# Mutational analysis of a minibinder against a Rheinheimera DUF1697 domain-containing protein

Target, a DUF1697 domain-containing protein from Rheinheimera: MNTYILLLRGINVGKANRLPMATLKTVLENLGAQQVRTLLNSGNAIFALPADVAGTTATGDAACDLIADQIAAALLRDTGLDLHCIVKTAADVQTVAAALEPVALTGLAAPDPSRLLIGFSRNQQTLTQFEAAASVLPATTSKLQISTTALHLYCTDGINQCPMADLLVSKKWRAITCRNLATLQKIIALL

Starting minibinder: GKSPIERIREAYKKASKDEPEIVEVIKAFREALKETGDTEALVDLYGEILQEDPEFAKKAIKVQEREFKNDPEFQKLGKRFADQFDHYMFGI

The predicted pose of the binder on its target:
Amino acid sequence: MNTYILLLRGINVGKANRLPMATLKTVLENLGAQQVRTLLNSGNAIFALPADVAGTTATGDAACDLIADQIAAALLRDTGLDLHCIVKTAADVQTVAAALEPVALTGLAAPDPSRLLIGFSRNQQTLTQFEAAASVLPATTSKLQISTTALHLYCTDGINQCPMADLLVSKKWRAITCRNLATLQKIIALL
Amino acid sequence: GKSPIERIREAYKKASKDEPEIVEVIKAFREALKETGDTEALVDLYGEILQEDPEFAKKAIKVQEREFKNDPEFQKLGKRFADQFDHYMFGI
């Protein structure tokens, strides 16, 4: 049994993308997921899968990506919604949420968890492309760090006053799914 | 006559991302709020716009907050829009 975290984006806003969390839970259970829990209506789910239920011998990120594809296909089939799905192991999410180097660069003793955005992507190249796009923005006090599995963006003046966060708004970057640290901490607390 | 919702949709279809045209869309939301009081319908319509064009939706919040500070009922609606944006973009 491995524990996974699903992150969706762009649901339950307006009439067109309504996804009840009970429906998401049922979709996951029909794929063999156990101990399914959801947090908020924004598409955060925690679930366990047996190693062999993923239908592959792949491990790590490759297994997560195959699970995400299965979930996306099931959501499209069962609800008609074409949703971008990010799946990570619970261990990877805990590691990413504990990596606070960008906050240390601000010189702050106690960072505001609501101002630290963490962006997940299936592909590190997407993250490096985002970093390159952000590098041409005017100078800012916000701090951006790219790792193999995530970006960390500390919005010194808040997410709504952060030009790099504004860049993430574009559909060009839909392959990056963001949460603030405060939300990730709530997800981790349910593990 | 066109409904207040239809007037918003028409203003949005005409609008570029230039600030004066965003202001016209936001004025249409404000007038619809005054005419109908139907905050849920207006929140739903903002959500449709947000799904279609998040960049426009972000600029619209900034324009609404800045240009209509002296309208407390409209600012309450604008807070609902901002909450939807954060939910959509960042899962908050």

All structures and binding outcomes described here are predictions, and none has been measured.

## 1. P54K

In binder helix 4, P54 only grazes target V169 and K171. According to the prediction, P54K binds no differently from the parent, the best design so far, which is replaced only when a variant improves on it. K54 packs against target V169 and binder Q51 engages target A16, but binder M89 leaves V169, so the changes may cancel.

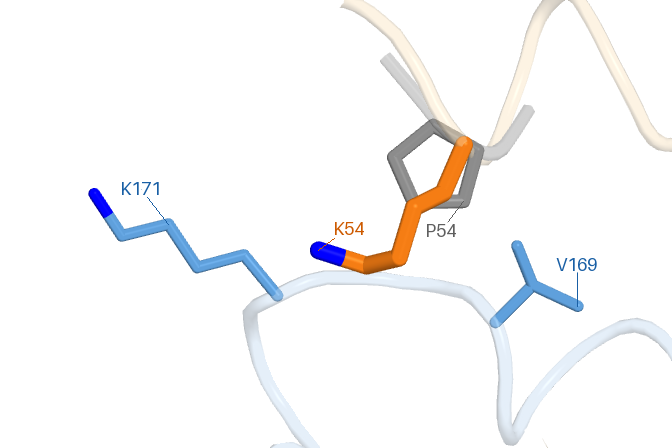
P54K beside target V169 and K171, with the old side chain gray, the new one orange and target residues blue. These views use one predicted model apiece and draw its polar contacts as dashes; some don't hold up in repeat predictions, and the text doesn't count them.

## 2. E52Q

Binder E52, in helix 3, hydrogen-bonds through its backbone to target K171. The modelled interaction of E52Q keeps the strength of the parent. Q52 makes the same backbone bond, suggesting that the side-chain charge matters little.

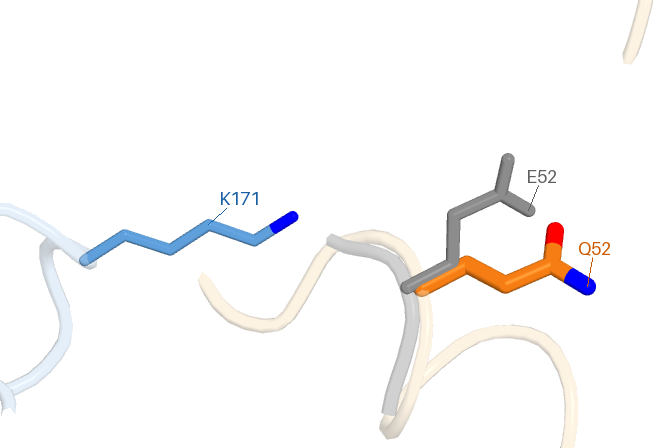
E52Q beside target K171.

## 3. E55R/F90N

Binder E55 (helix 4) rests against target S170, and binder F90 (helix 5) against target L117, I159 and C178. Once both are mutated, the binder is expected to grip more loosely than the parent.

R55 makes only glancing contacts, while N90 hydrogen-bonds to target R179, N180 and T183. The binder shifts, losing contacts with target G10, D166 and V169. Polar bonds probably replace the ring's hydrophobic packing poorly, although neither mutation is tested alone.

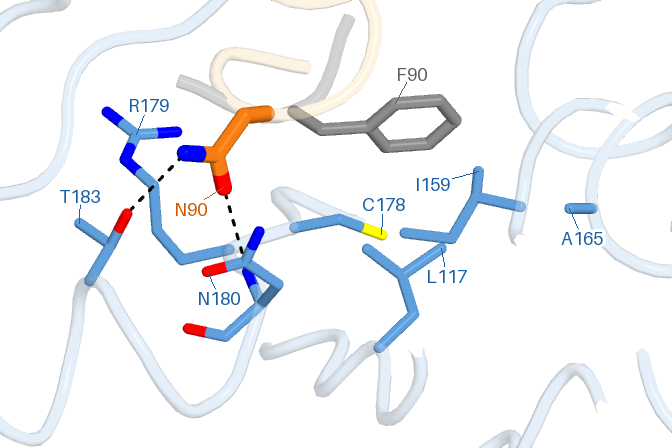
F90N among target L117, I159, C178, R179, N180 and T183.

## 4. K58R/G91S

Binder K58 (helix 4) hydrogen-bonds to target N160 and forms a salt bridge with D166. In the binder's terminal loop, the G91 backbone bonds to target S42. The model suggests that K58R/G91S leaves affinity lower than before.

R58 keeps both interactions and adds a bond to the target I159 backbone, whereas S91 trades target S42 for R179. Losing glycine's conformational freedom may be the cost, but the two effects are not separated.

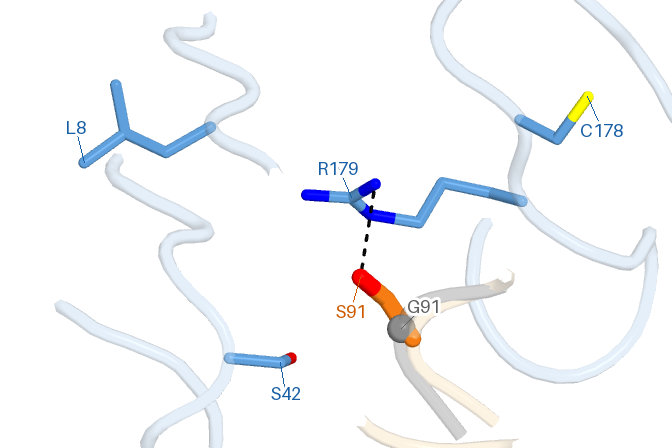
G91S near target S42, C178 and R179.

## 5. Q84Y/M89A

In binder helix 5, Q84 brushes target V13 and G14, and M89 lies against target V169. The double variant is predicted to bind worse than the parent.

Y84 packs against V13 and G14 and bonds to the G14 backbone, while A89 scarcely reaches V169. Lost hydrophobic bulk could be responsible, but variant 1 loses the M89 contact without penalty, so the tyrosine may also contribute.

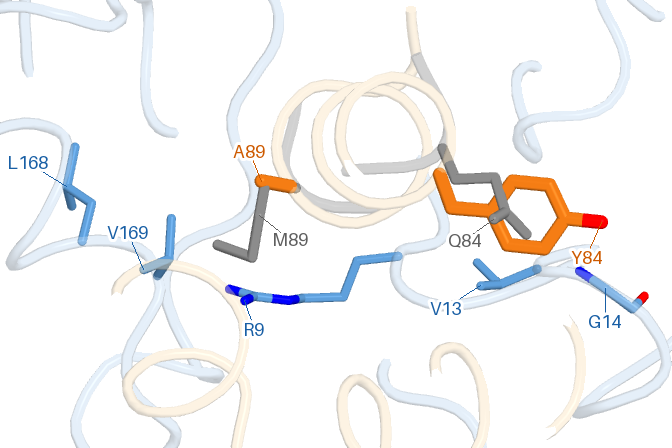
Q84Y/M89A near target V13, G14 and V169.

## 6. K58F

Binder K58, the polar partner of target N160 and D166, becomes aromatic. The computed interaction retains the parent's strength. F58 lies against target N160, D166 and V169, and binder K62 gains contact with N160, so packing may compensate for the lost bonds.

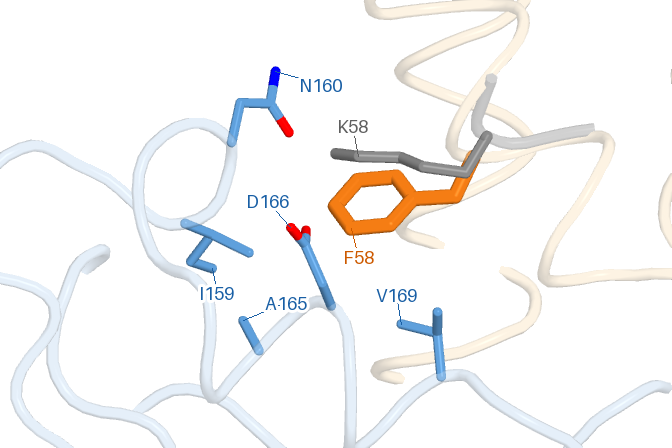
K58F near target N160, D166 and V169.

## 7. L50V/Y88Q

Binder L50 (helix 3) and Y88 (helix 5) both contact target V13, and Y88 also covers target G10. With L50V/Y88Q, the predicted grip is looser than the parent's.

V50 has no stable target contact, and Q88 retains only V13. Reduced coverage of this target loop is a plausible cause, though it cannot be assigned to either mutation.

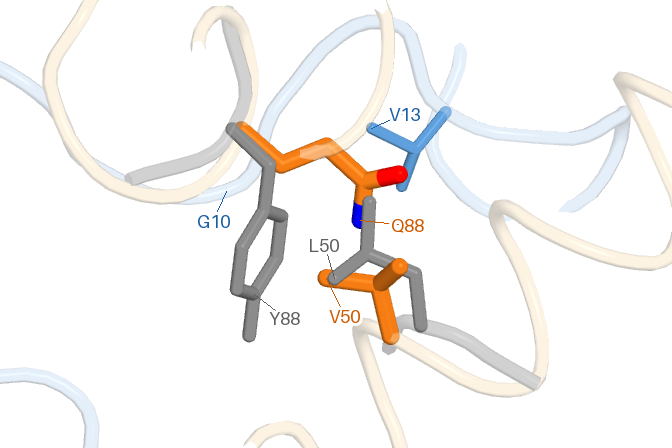
L50V/Y88Q beside target G10 and V13.

## 8. F85N

Binder F85, in helix 5, packs against target V169. The model suggests that F85N leaves affinity far lower than before.

N85 hydrogen-bonds to target N160, and the binder shifts: its Y88 leaves target G10 and meets V169, and its K62 loses the salt bridge to target D166. The phenyl ring probably seats the helix against the nonpolar valine in a way that a small amide cannot.

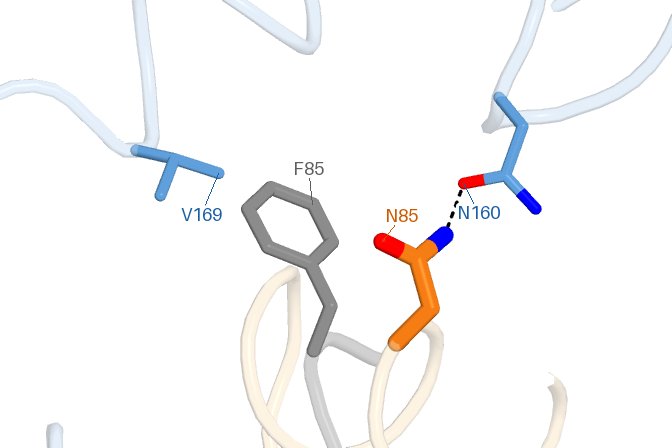
F85N near target N160 and V169.

## 9. P54T

Threonine replaces binder P54, which lightly touches target V169 and K171. According to the prediction, this variant binds much like the parent. T54 hydrogen-bonds to the V169 backbone, but, as with lysine, closer contact here seems to add little.

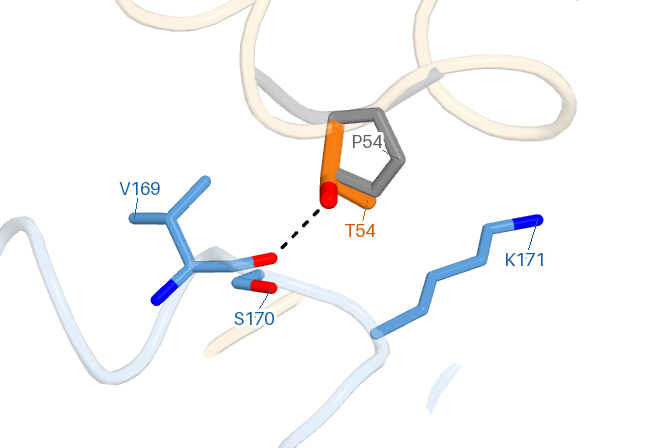
P54T beside target V169, S170 and K171.

## 10. Q51F

Binder Q51, in helix 3, skims target V13, G14, A16, N17 and K171. The interaction made by Q51F matches the parent's in predicted strength. F51 packs against target A16 and N17, and binder Q84 bonds to the target G14 backbone. These additions bring no evident benefit, for reasons the contacts do not reveal.

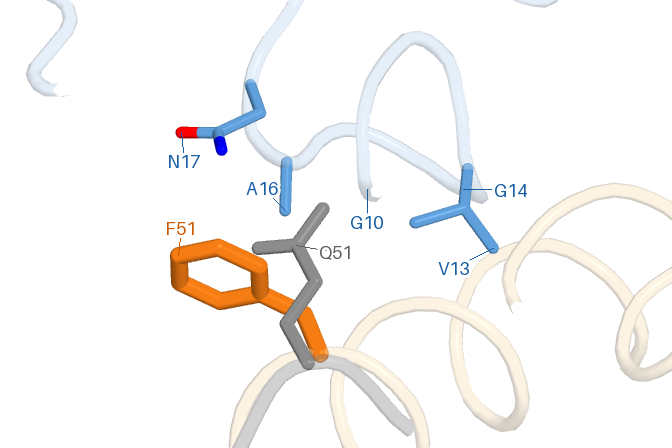
Q51F near target V13, G14, A16 and N17.

## 11. E48D

Binder E48, in helix 3, makes marginal contact with target G14. Once E48D is made, the binder is expected to grip more tightly, and this variant becomes the parent.

D48 packs against target K15 and hydrogen-bonds to its backbone, while binder Q51 gains a bond to the target G10 backbone. Since the charge is unchanged, the shorter side chain probably places the carboxylate better against the loop.

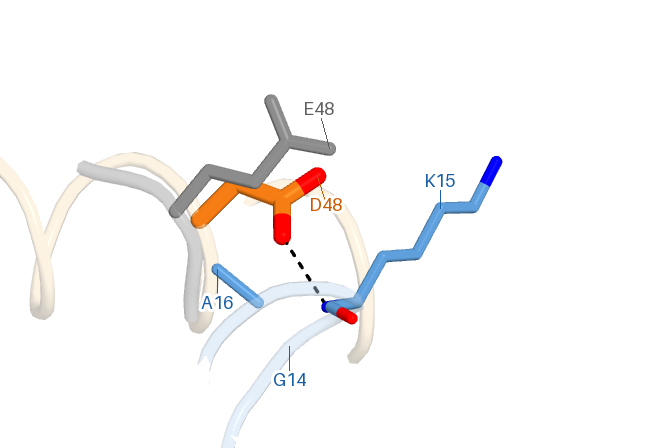
E48D beside target G14, K15 and A16.

## 12. I92N

The binder's terminal I92 rests on target N180. The model suggests that I92N leaves affinity where it was. N92 keeps that packing and bonds to the N180 backbone and target T183. Binder Q51 loses its bond to target G10, and the cost of desolvating an amide may also offset the gains.

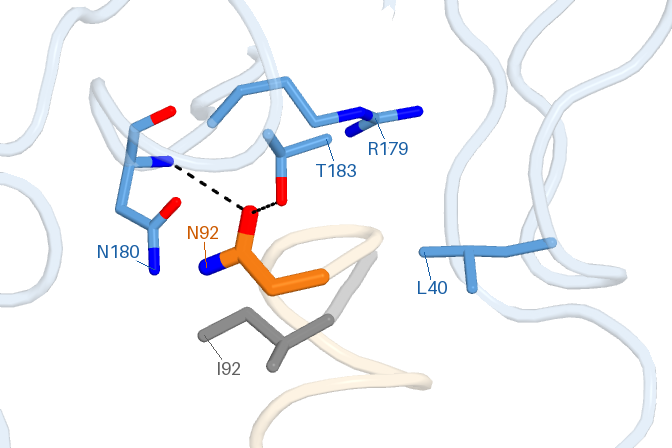
I92N near target R179, N180 and T183.

## 13. K62H

Binder K62, in helix 4, forms a salt bridge with target D166. K62H is predicted to bind about as well as the parent. H62 hydrogen-bonds to D166, and binder K58 and D86 gain bonds to target N160, which together may substitute for the ion pair.

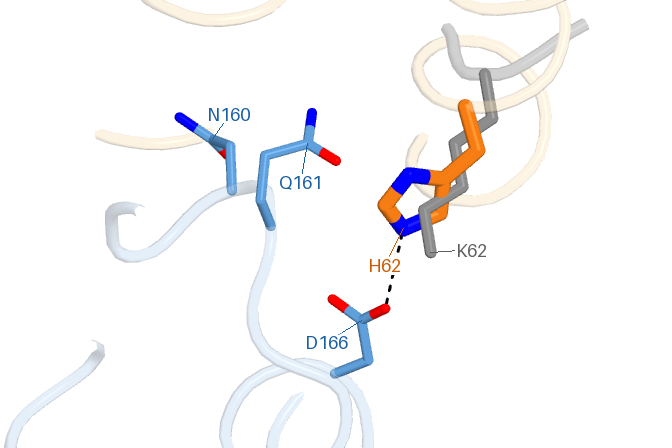
K62H near target N160, Q161 and D166.

## 14. D44E/Q51N

In helix 3 of the current parent, D44 forms a salt bridge with target R18, and Q51 bonds to target N17 and the G10 and V13 backbones. The modelled interaction of D44E/Q51N gains strength, and both mutations are carried forward with E48D.

E44 packs against target G14 and K15, and binder E44 and D48 both form salt bridges with K15. N51 keeps only the V13 bond. Binder L50 loses its packing on target V13, and binder K58 its salt bridge to target D166. Paired acids around K15 may outweigh these losses, although neither mutation is isolated.

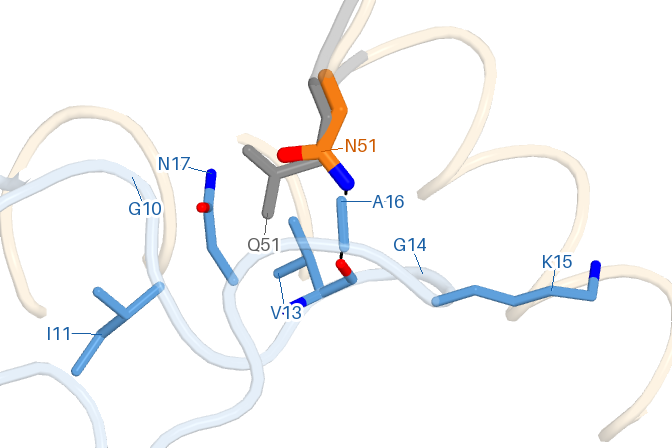
Q51N near target G10, V13, K15 and N17.

## 15. I92N

Binder I92 still lies against target N180 in the new parent. With I92N, the predicted grip is about as tight as before. N92 again adds bonds to the N180 backbone and target T183, which perhaps merely replace bonds to water.

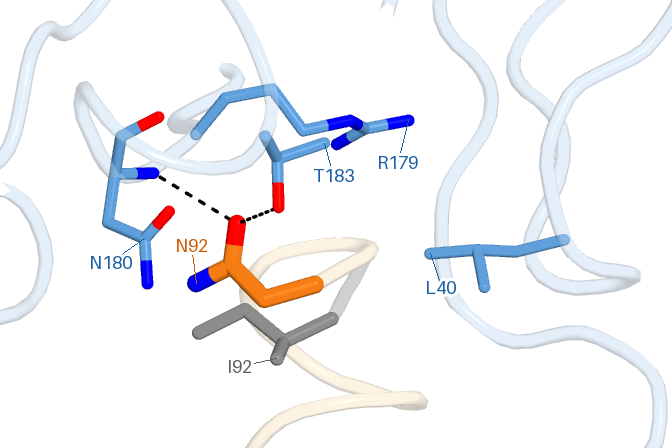
I92N with target L40, R179, N180 and T183.

## 16. D86S

Binder D86, in helix 5, only brushes target N160. The model suggests that D86S leaves affinity essentially unchanged. S86 makes no lasting target contact, consistent with a peripheral position. Binder M89 also loses its packing on target V169, again without apparent cost.

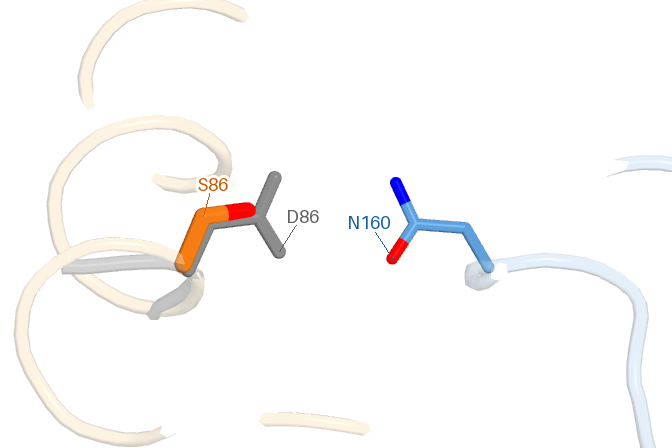
D86S near target N160.

## 17. L50F/K62Y

Binder L50 now just grazes target V13, while binder K62 pairs with target D166. According to the prediction, L50F/K62Y binds worse than the parent.

F50 still hardly meets V13. Y62 packs against D166 and bonds to it and the target N160 backbone, and binder K58 regains its salt bridge. The contacts do not explain the decline, and either larger side chain could be poorly accommodated.

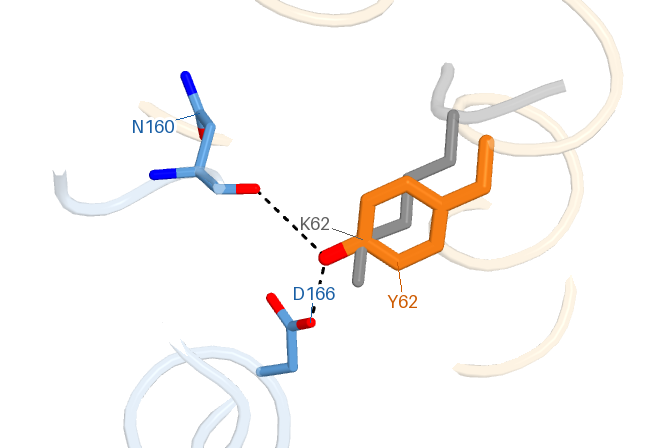
K62Y beside target N160 and D166.

## 18. K58V

In this parent, K58 hydrogen-bonds to target N160 and packs against V169. The computed interaction of K58V keeps the parent's strength. V58 retains only the V169 contact, suggesting, as K58F does, that polar bonds from this position are dispensable.

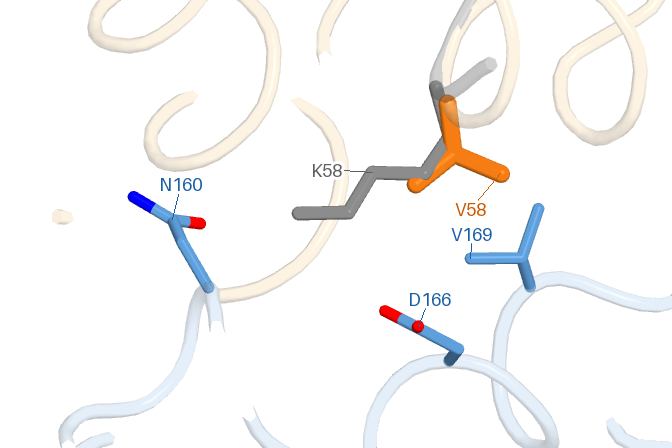
K58V near target N160, D166 and V169.

## Final design and target preferences

The best design is D44E/E48D/Q51N, which is predicted to bind far better than the starting minibinder through a confidently modelled interface.

Final sequence: GKSPIERIREAYKKASKDEPEIVEVIKAFREALKETGDTEALVELYGDILNEDPEFAKKAIKVQEREFKNDPEFQKLGKRFADQFDHYMFGI

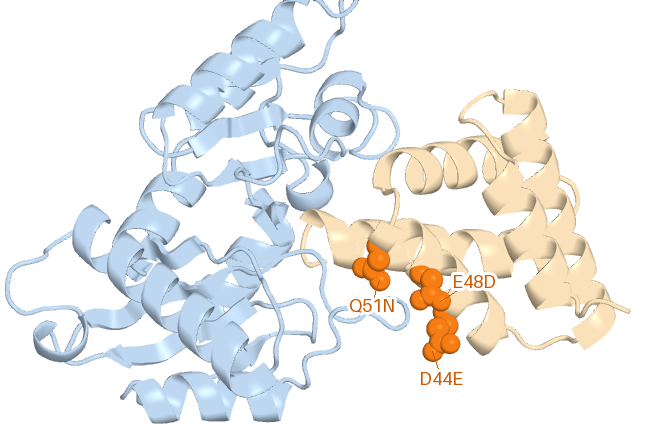
The final complex, with the target pale blue, the binder pale orange and the D44E/E48D/Q51N side chains as orange spheres.

The predictions favor an acidic helix 3 facing the target loop around K15. Binder E44 and D48 both pair with that lysine, the short aspartate also reaches its backbone, and binder N51 bonds to the target V13 backbone. Of the three mutations, only E48D is shown to improve predicted binding alone.

On binder helix 5, they favor keeping the aromatic residues: F85 against target V169, Y88 over target G10 and V13, and F90 against target L117, I159 and C178. Polar amides are best avoided here, with direct evidence at position 85 and only double variants at 88 and 90. Binder H87 contacts target I11, V13, N41 and S42 but is untested. Double variants also advise caution in changing binder L50, Q84, M89 or G91.

Opposite target D166, binder position 62 accepts lysine or histidine, whereas tyrosine is disfavored at least alongside L50F. Binder positions 52, 54, 58, 86 and 92 tolerate the single mutations tried, and extra contacts there do not raise predicted affinity.